# A minibinder against 8-amino-7-oxononanoate synthase

## The starting design and how it sits

The starting design is a 78-residue minibinder that lays two helices against its target, 8-amino-7-oxononanoate synthase, an enzyme of biotin synthesis.

Target sequence: MTKVVDLLRQKSRPYLFSNTLAPVVVGASLAVFELLSQSSALRDSLAANTRHFRERMGQAGFQLRPGYHPIVPIMLGEARLASDMAARLLDHGIFVTGFSYPVVPKGAARIRVQISAAHSMAQIDKCVDAFVAVGKQLGVLP

Starting binder sequence: DGIVIGLMYEDALMEVAEYKDEKDLDESTIDAVVDNLDESLLQFGRDNGVDERLLKRAAKAITRMARRLLRRIARANQ

Predicted starting complex, target first:
């Protein structure tokens, strides 16, 4: 208890931090406290993995929702195309799900890829290669 | 954990925003969107090591926000 409660103000005085903050603690304070305890190496790895995946997929010709978010929507449009692509990716050892109406708007079907800090670049490259192969088979890529 | 939770909020907002012009956004559609979002966010948090108690609290708060926003969009688009 001691150690964790002092991270925002003081270190190593657990009862003081806990008692001082309890009356005014709100969800925001808890979120800030937990953010400060998180390793920066994990954050950097997540960002690097996401950037690599997005760059490779974009270079291959896939349409991605713009941004830097590690949940990456690959925009496919048609519900059948999304489901067909997900099924073929499974044959390549890539487990993903196609999302279509009603969980996304009509005509906006996509596959959502979740990048994690634990992924290796080799795993990301394998995933991209599978997407490219299936994309060519289904006519998403030329 | 806090960065991952922030990403969960951002994802929820991006998903809800796709409905800004949807004319046929009814309660059954809102329920489907919110349920899928809840499942997706819990999976994302677990895969990135978020403490289970914090994750459940965050996902509940985020899905409540998403439902309120979707209902506001639905009313605005009537």
């Amino acid at each position: 208890m001691t150690k964790v409660v002092d991270l925002l103000r003081q270190k190593s005085r657990p009862y003081l931090f806990s008692n001082t903050l309890a009356p005014v603690v709100v969800g925001a304070s808890l979120a800030v406290f937990e953010l400060l305890s998180q390793s920066s190496a994990l954050r950097d790895s997540l960002a690097a993995n996401t950037r690599h995946f997005r760059e490779r997929m974009g270079q291959a010709g896939f349409q991605l929702r713009p941004g830097y978010h590690p949940i990456v929507p690959i925009m496919l449009g048609e519900a059948r195309l999304a489901s067909d692509m997900a099924a073929r990716l499974l044959d390549h050892g890539i487990f993903v799900t196609g999302f279509s109406y009603p969980v996304v708007p009509k005509g906006a079907a996509r596959i959502r890829v979740q990048i994690s800090a634990a992924h290796s670049m080799a795993q990301i490259d394998k995933c991209v290669d599978a997407f490219v192969a299936v994309g060519k088979q289904l006519g998403v890529l030329p | 954990d806090g960065i991952v939770i922030g990403l969960m909020y951002e994802d929820a907002l991006m998903e809800v925003a796709e409905y800004k012009d949807e004319k046929d956004l009814d309660e059954s559609t809102i329920d489907a969107v919110v349920d899928n979002l809840d499942e997706s966010l819990l999976q994302f948090g677990r895969d990135n090591g978020v403490d289970e108690r914090l994750l459940k609290r965050a996902a509940k708060a985020i899905t409540r926000m998403a439902r309120r926003l979707l209902r506001r969009i639905a009313r605005a688009n009537q």

Along the binder's first helix, Ile3 rests on target Leu35 and Arg43, and Leu7 on target His69 and Pro70. Binder Asp11, Glu15 and Glu18 form salt bridges with a cluster of target arginines, Arg65, Arg110 and Arg112, while binder Tyr19 meets the target loop running from Tyr101 to Lys106. The second helix touches that loop too, and sets its Phe44 against target Pro70, Ile71 and Gln114.

All structures and outcomes here come from computation, and none from an assay. Each step edits the best design so far and is compared with it.

## The arginine cluster and the neighboring loop

Step 1 makes the binder edits E18M and F44L. According to the structural model, they decrease binding, and neither is kept. The variant cannot be placed reliably, so only the old contacts offer clues. Methionine lacks the charge that pairs binder Glu18 with target Arg65 and Arg110, and leucine offers target Pro70 and Ile71 less surface than phenylalanine. Either loss could be responsible.

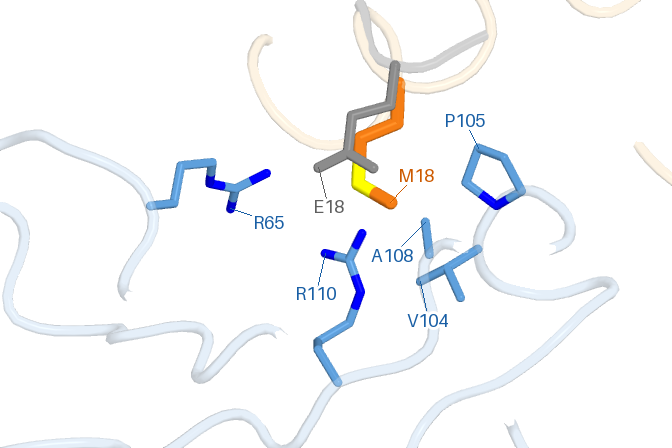
E18M overlaid on the earlier pose near target Arg65, Pro105 and Arg110, with the old side chain gray, the new one orange and target residues blue. These views use one predicted model apiece and draw its polar contacts as dashes; the discussion ignores those that don't recur across predictions.

Step 2 pairs L7Y with Y19W. Predicted binding improves, and both edits are carried forward. Binder Tyr7 keeps leucine's contacts and also reaches target Leu46. Binder Trp19 gives up tyrosine's hydrogen bonds to the target backbone but lies against Tyr101, Pro102, Val104 and Pro105 of the target loop. The binder shifts, bringing its Glu22 and Asp24 onto that loop as well. Broader aromatic packing plausibly explains the gain, though the edits cannot be separated.

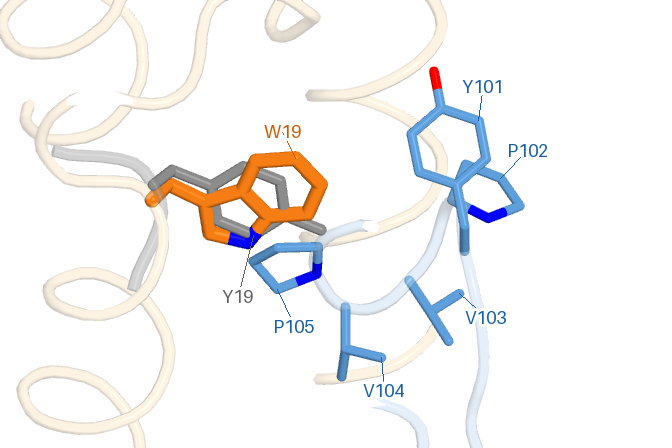
Y19W beside the target loop from Tyr101 to Pro105.

Step 3 tries I3E with E15Y. The computed verdict is neutral for binding, and the edits are set aside. Binder Glu3 only grazes target Arg43. Binder Tyr15 trades salt bridges across the arginine cluster for packing on target Val103 and Val104 and a hydrogen bond to the Val103 backbone. These new contacts may offset the lost charge pairing.

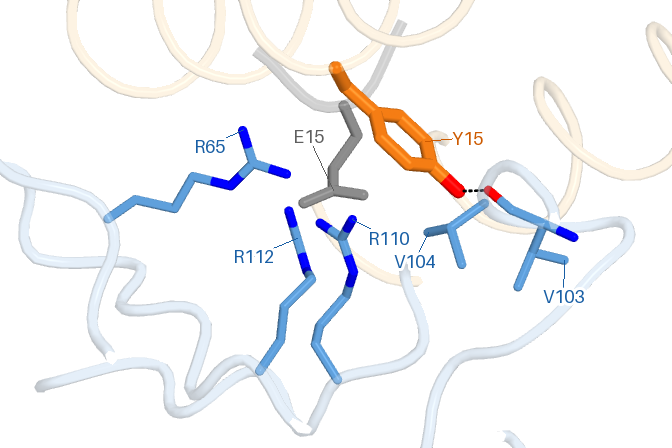
E15Y among target Arg65, Val103, Val104, Arg110 and Arg112.

Step 4 introduces I3Q and N36V. According to the model, binding is about the same, so the design stays as it is. Binder Gln3 adds a hydrogen bond to target Arg43, and binder Val36 touches target Phe99 as well as Val103. Meanwhile the pose shifts, and binder Ala32 leaves target Pro102. New contacts need not add up to a better interface.

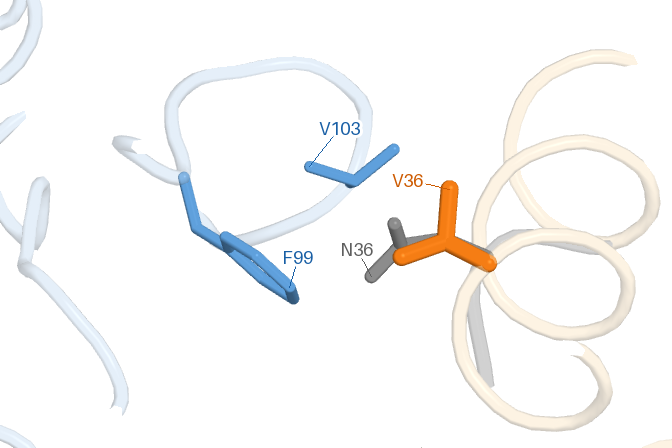
N36V next to target Phe99 and Val103.

Step 5 combines D11I and L41M. In predicted binding, this variant is impaired, and it is dropped. It has no dependable pose. Beforehand, binder Asp11 touches target Ile71 and pairs with target Arg112, whereas binder Leu41 hardly reaches Ile71. Removing an acid beside the arginines is a reasonable suspect, but the methionine may also contribute.

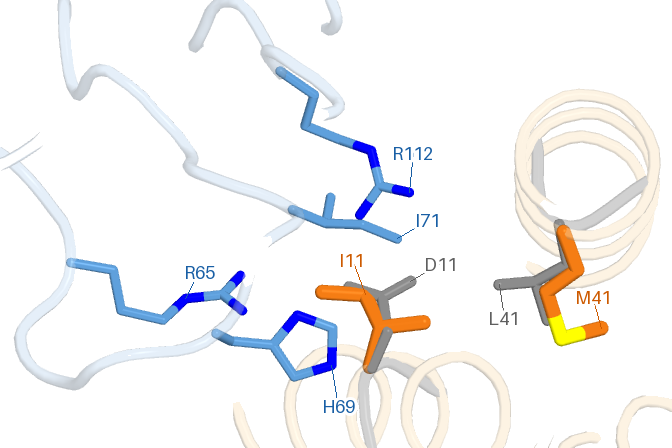
D11I and L41M overlaid on the earlier pose, with target Arg65, His69, Ile71 and Arg112.

Step 6 makes E18R and D24E. The prediction is strongly destabilizing for binding, and both are discarded. The new contacts are uncertain, but binder Arg18 puts a positive charge where glutamate pairs with target Arg65 and Arg110, so repulsion is likely. Lengthening binder Asp24 preserves its charge yet could disturb its fit against target Tyr101 and Lys106.

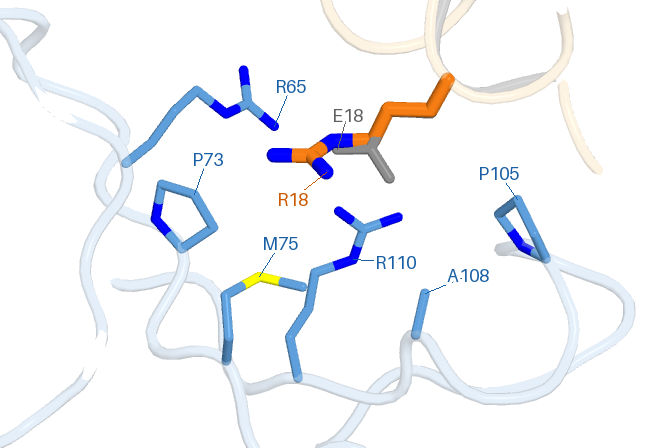
E18R with target Arg65, Pro73, Pro105 and Arg110.

## Around target His69 and along the first helix

Step 7 tries Y7H with D24Q. The model predicts a large decrease in binding, and neither edit stays. No trustworthy pose emerges. Histidine is smaller than tyrosine and may fall short of target Leu46, while glutamine cannot replace the salt bridge from binder Asp24 to target Lys106.

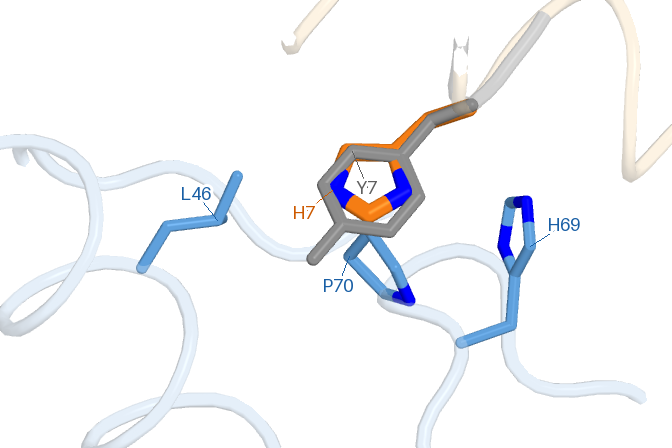
Y7H overlaid on the earlier pose beside target Leu46, His69 and Pro70.

Step 8 pairs M14F with L41Y. Binding-wise, the variant is predicted to be improved, and it becomes the best design so far. Binder Phe14 rests on target Arg65, where methionine touches both Arg65 and His69. Binder Tyr41 packs against target Ile71, which leucine only brushes. As the pose shifts, binder Asn36 gains target Phe99 and Arg112, while binder Asp11 and Ser40 lose their bonds to that arginine. The rings may fill the interface better, and an aromatic face generally suits an arginine neighbor.

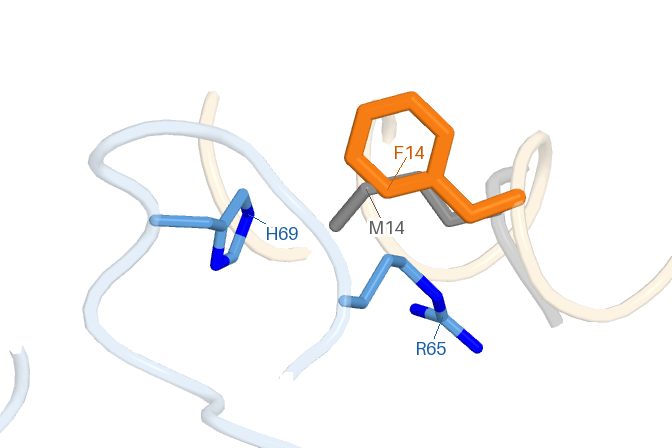
M14F beside target Arg65 and His69.

Step 9 introduces E15M and Q43E. The computed verdict is destabilizing for binding, so the pair is left behind. Binder Met15 loses glutamate's salt bridges and only skims the nearby target side chains, while binder position 43 stays at the margin of target Gln114. Unlike tyrosine in step 3, methionine seems to offer little in exchange for the charge.

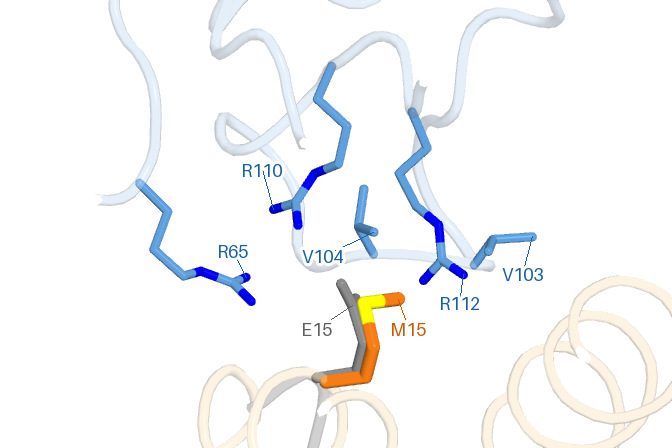
E15M among target Arg65, Val103, Val104, Arg110 and Arg112.

Step 10 makes Y7L and W19Y, restoring the starting residues there. According to the model, this decreases binding, so binder Tyr7 and Trp19 remain. Leucine loses target Leu46. Tyrosine regains hydrogen bonds to the target loop's backbone but no longer packs against its Tyr101 and Pro102. This agrees with step 2 and suggests that coverage is worth more here than those hydrogen bonds.

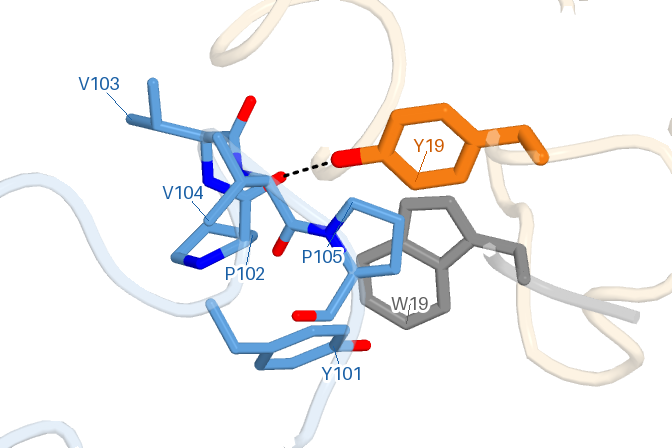
W19Y beside the target loop from Tyr101 to Pro105.

Step 11 combines E10M and A32I. Predicted binding is impaired, and the edits are dropped. The local contacts do not explain why: binder Met10 still touches target His69, and binder Ile32 adds target Val103 to Pro102. The cost may lie in the shifted pose, which takes binder Asn36 away from target Phe99 and Arg112.

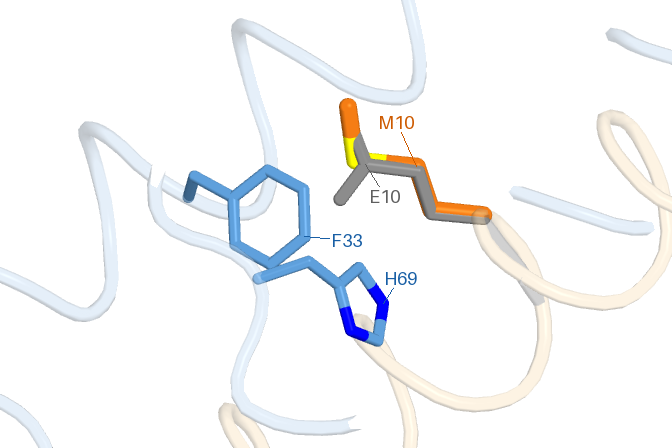
E10M with target Phe33 and His69, the old binder overlaid on the new pose.

Step 12 tries Y7T with W19V. The modelled effect on binding is strongly destabilizing, and neither is kept. The variant's placement is unreliable. Small, branched side chains probably cannot span the surfaces that the rings cover, around target Leu46 and along the target loop.

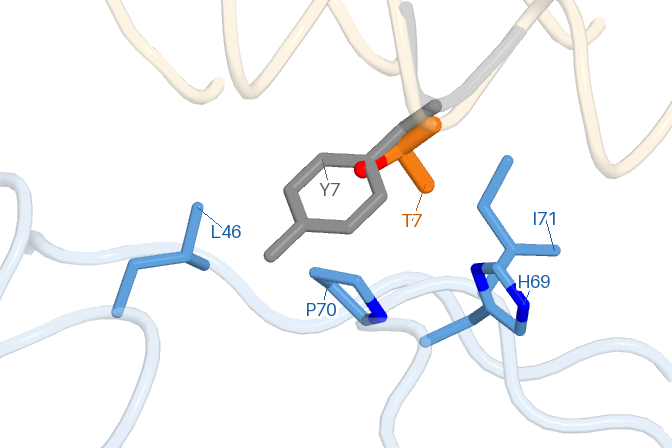
Y7T with target Leu46, His69, Pro70 and Ile71.

Step 13 introduces Y7F and E10Y. According to the model, they greatly decrease binding, and both are discarded. Binder Phe7 holds target His69 and Pro70 but loses Leu46. Binder Tyr10 leaves target His69 for Ser29 as the pose changes. The hydroxyl of binder Tyr7 may matter, but the new bulk at position 10 could equally be what displaces the binder.

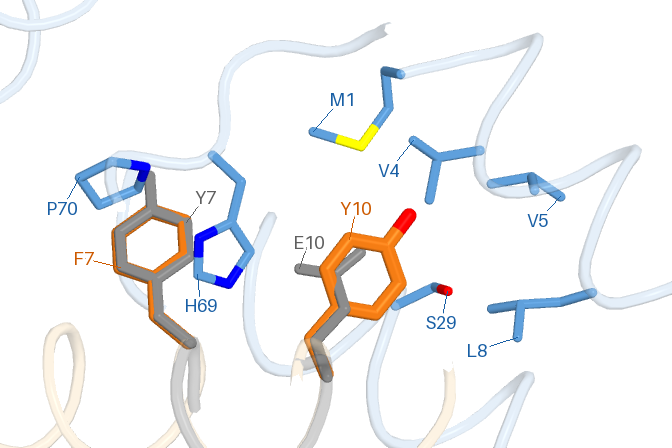
Y7F and E10Y with target Ser29, His69 and Pro70, the old binder overlaid on the new pose.

## The target helix at Leu42 and the patch at Pro70

Step 14 pairs I3F with T29A. Predicted binding is greatly improved, and both edits join the best design so far. Binder Phe3 keeps isoleucine's contact with target Arg43 and adds target Leu42. Binder position 29 scarcely meets the target loop with either side chain, though binder Asp24 now packs against target Lys106. The added hydrophobic contact at position 3 is the most visible explanation, but a contribution from alanine cannot be excluded.

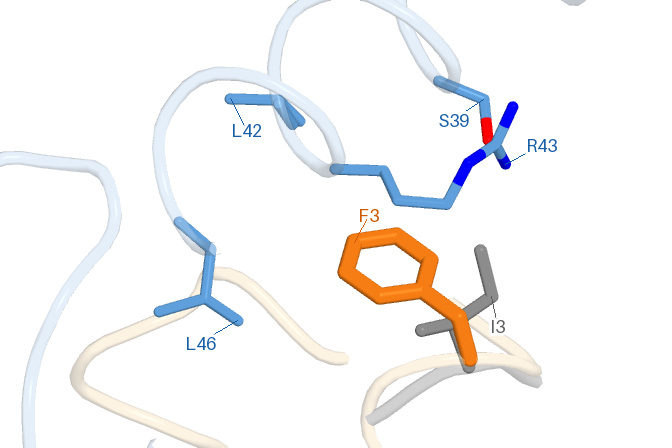
I3F beside target Ser39, Leu42, Arg43 and Leu46.

Step 15 makes Y7I and F44L. The computed verdict is strongly destabilizing for binding, and the pair is set aside. Binder Ile7 loses target Leu46 and the backbone hydrogen bond to target His69. Binder Leu44 loses target Pro70 and Ile71 and only grazes Gln114. In the shifted pose, binder Tyr41 also leaves target Ile71. Hydrophobicity alone seems insufficient without the reach and shape of the rings.

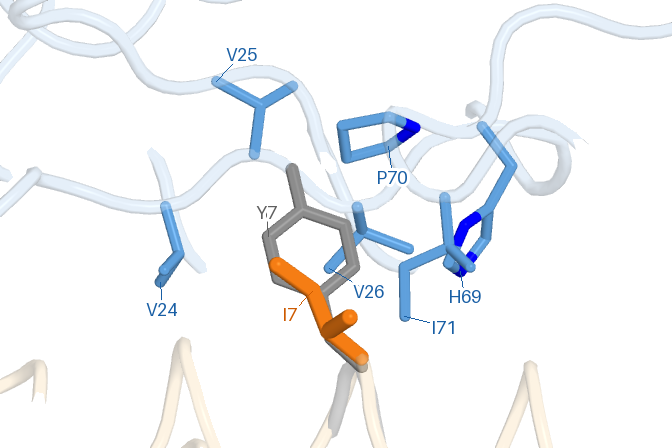
Y7I with target His69, Pro70 and Ile71, the old binder overlaid on the new pose.

## Around target Lys106 and Gln114

Step 16 combines E22R and D47G. According to the model, they increase binding, and both are carried forward. Binder Arg22 retains the contact with target Pro105 and adds a hydrogen bond to the backbone of target Lys106. Binder Gly47 keeps aspartate's backbone hydrogen bond to target Ser116, which needs no side chain. Binder Ser40 and Gln43 also gain contacts with target Gln114. The benefit could come from arginine's hydrogen bond, a better seated second helix, or both.

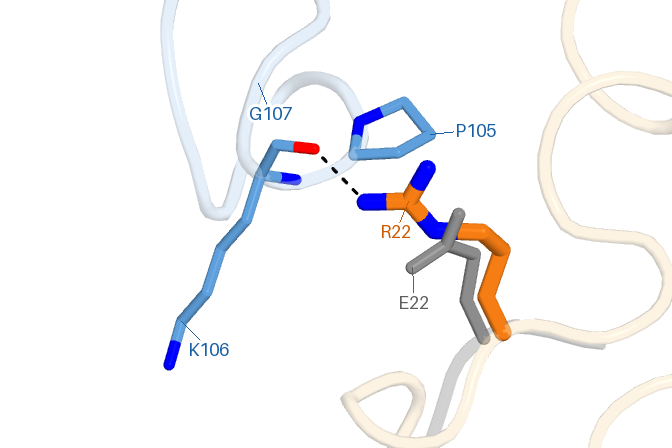
E22R beside target Pro105, Lys106 and Gly107.

Step 17 tries R22D with S40M. Binding is predicted to be impaired, and neither edit is kept. Binder Asp22 loses the bond to target Lys106 and hardly reaches Pro105. Binder Met40 gains packing on target Arg112 and keeps its backbone bond to target Gln114, but loses serine's side-chain bond there. Each edit removes a hydrogen-bond donor, which may explain the decline.

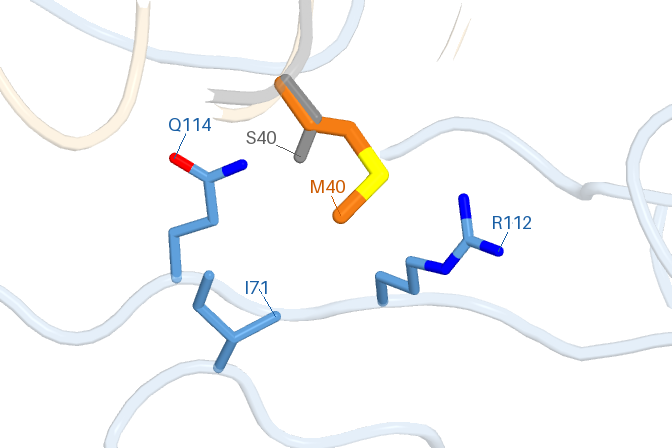
S40M with target Ile71, Arg112 and Gln114, the old binder overlaid on the new pose.

## The whole interface

The best design overall comes from step 16 and carries I3F, L7Y, M14F, Y19W, E22R, T29A, L41Y and D47G. Its predicted binding is far better than that of the starting design, and its interface is modelled with confidence.

Final binder sequence: DGFVIGYMYEDALFEVAEWKDRKDLDESAIDAVVDNLDESYLQFGRGNGVDERLLKRAAKAITRMARRLLRRIARANQ

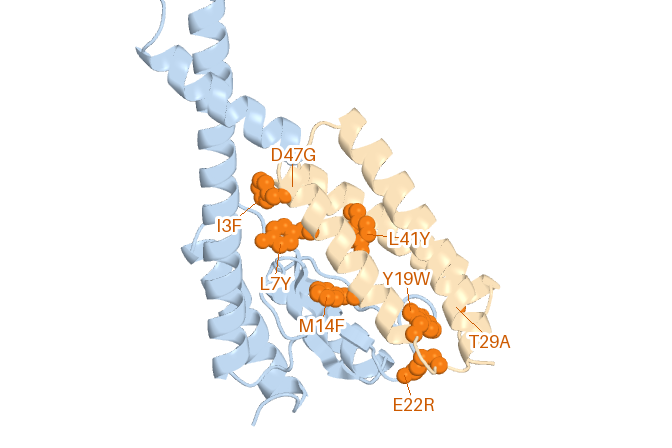
The final complex, with the target pale blue, the binder pale orange and side chains that differ from the start as orange spheres.

Because every step changes two residues, preferences at single positions are inferences. The predictions favor large aromatic side chains across the interface: binder Phe3 on target Leu42 and Arg43, binder Tyr7 spanning target Leu46, His69 and Pro70, binder Phe14 on target Arg65, binder Trp19 on the target loop, and binder Tyr41 and Phe44 around target Ile71.

They also favor acids at binder positions 11, 15 and 18 facing the target arginines, although tyrosine at 15 is tolerated in one pairing. Hydrogen-bond donors suit binder positions 22 and 40, where arginine reaches the backbone of target Lys106 and serine meets target Gln114.

The predictions argue against shrinking the rings at binder positions 7, 19 and 44, reversing the charge at 18, or swapping those acids for aliphatic side chains. Variants with methionine or tyrosine at binder position 10 also fare worse. Added bulk appears most useful where it reaches more target surface while leaving the charge pairing and the other rings largely in place.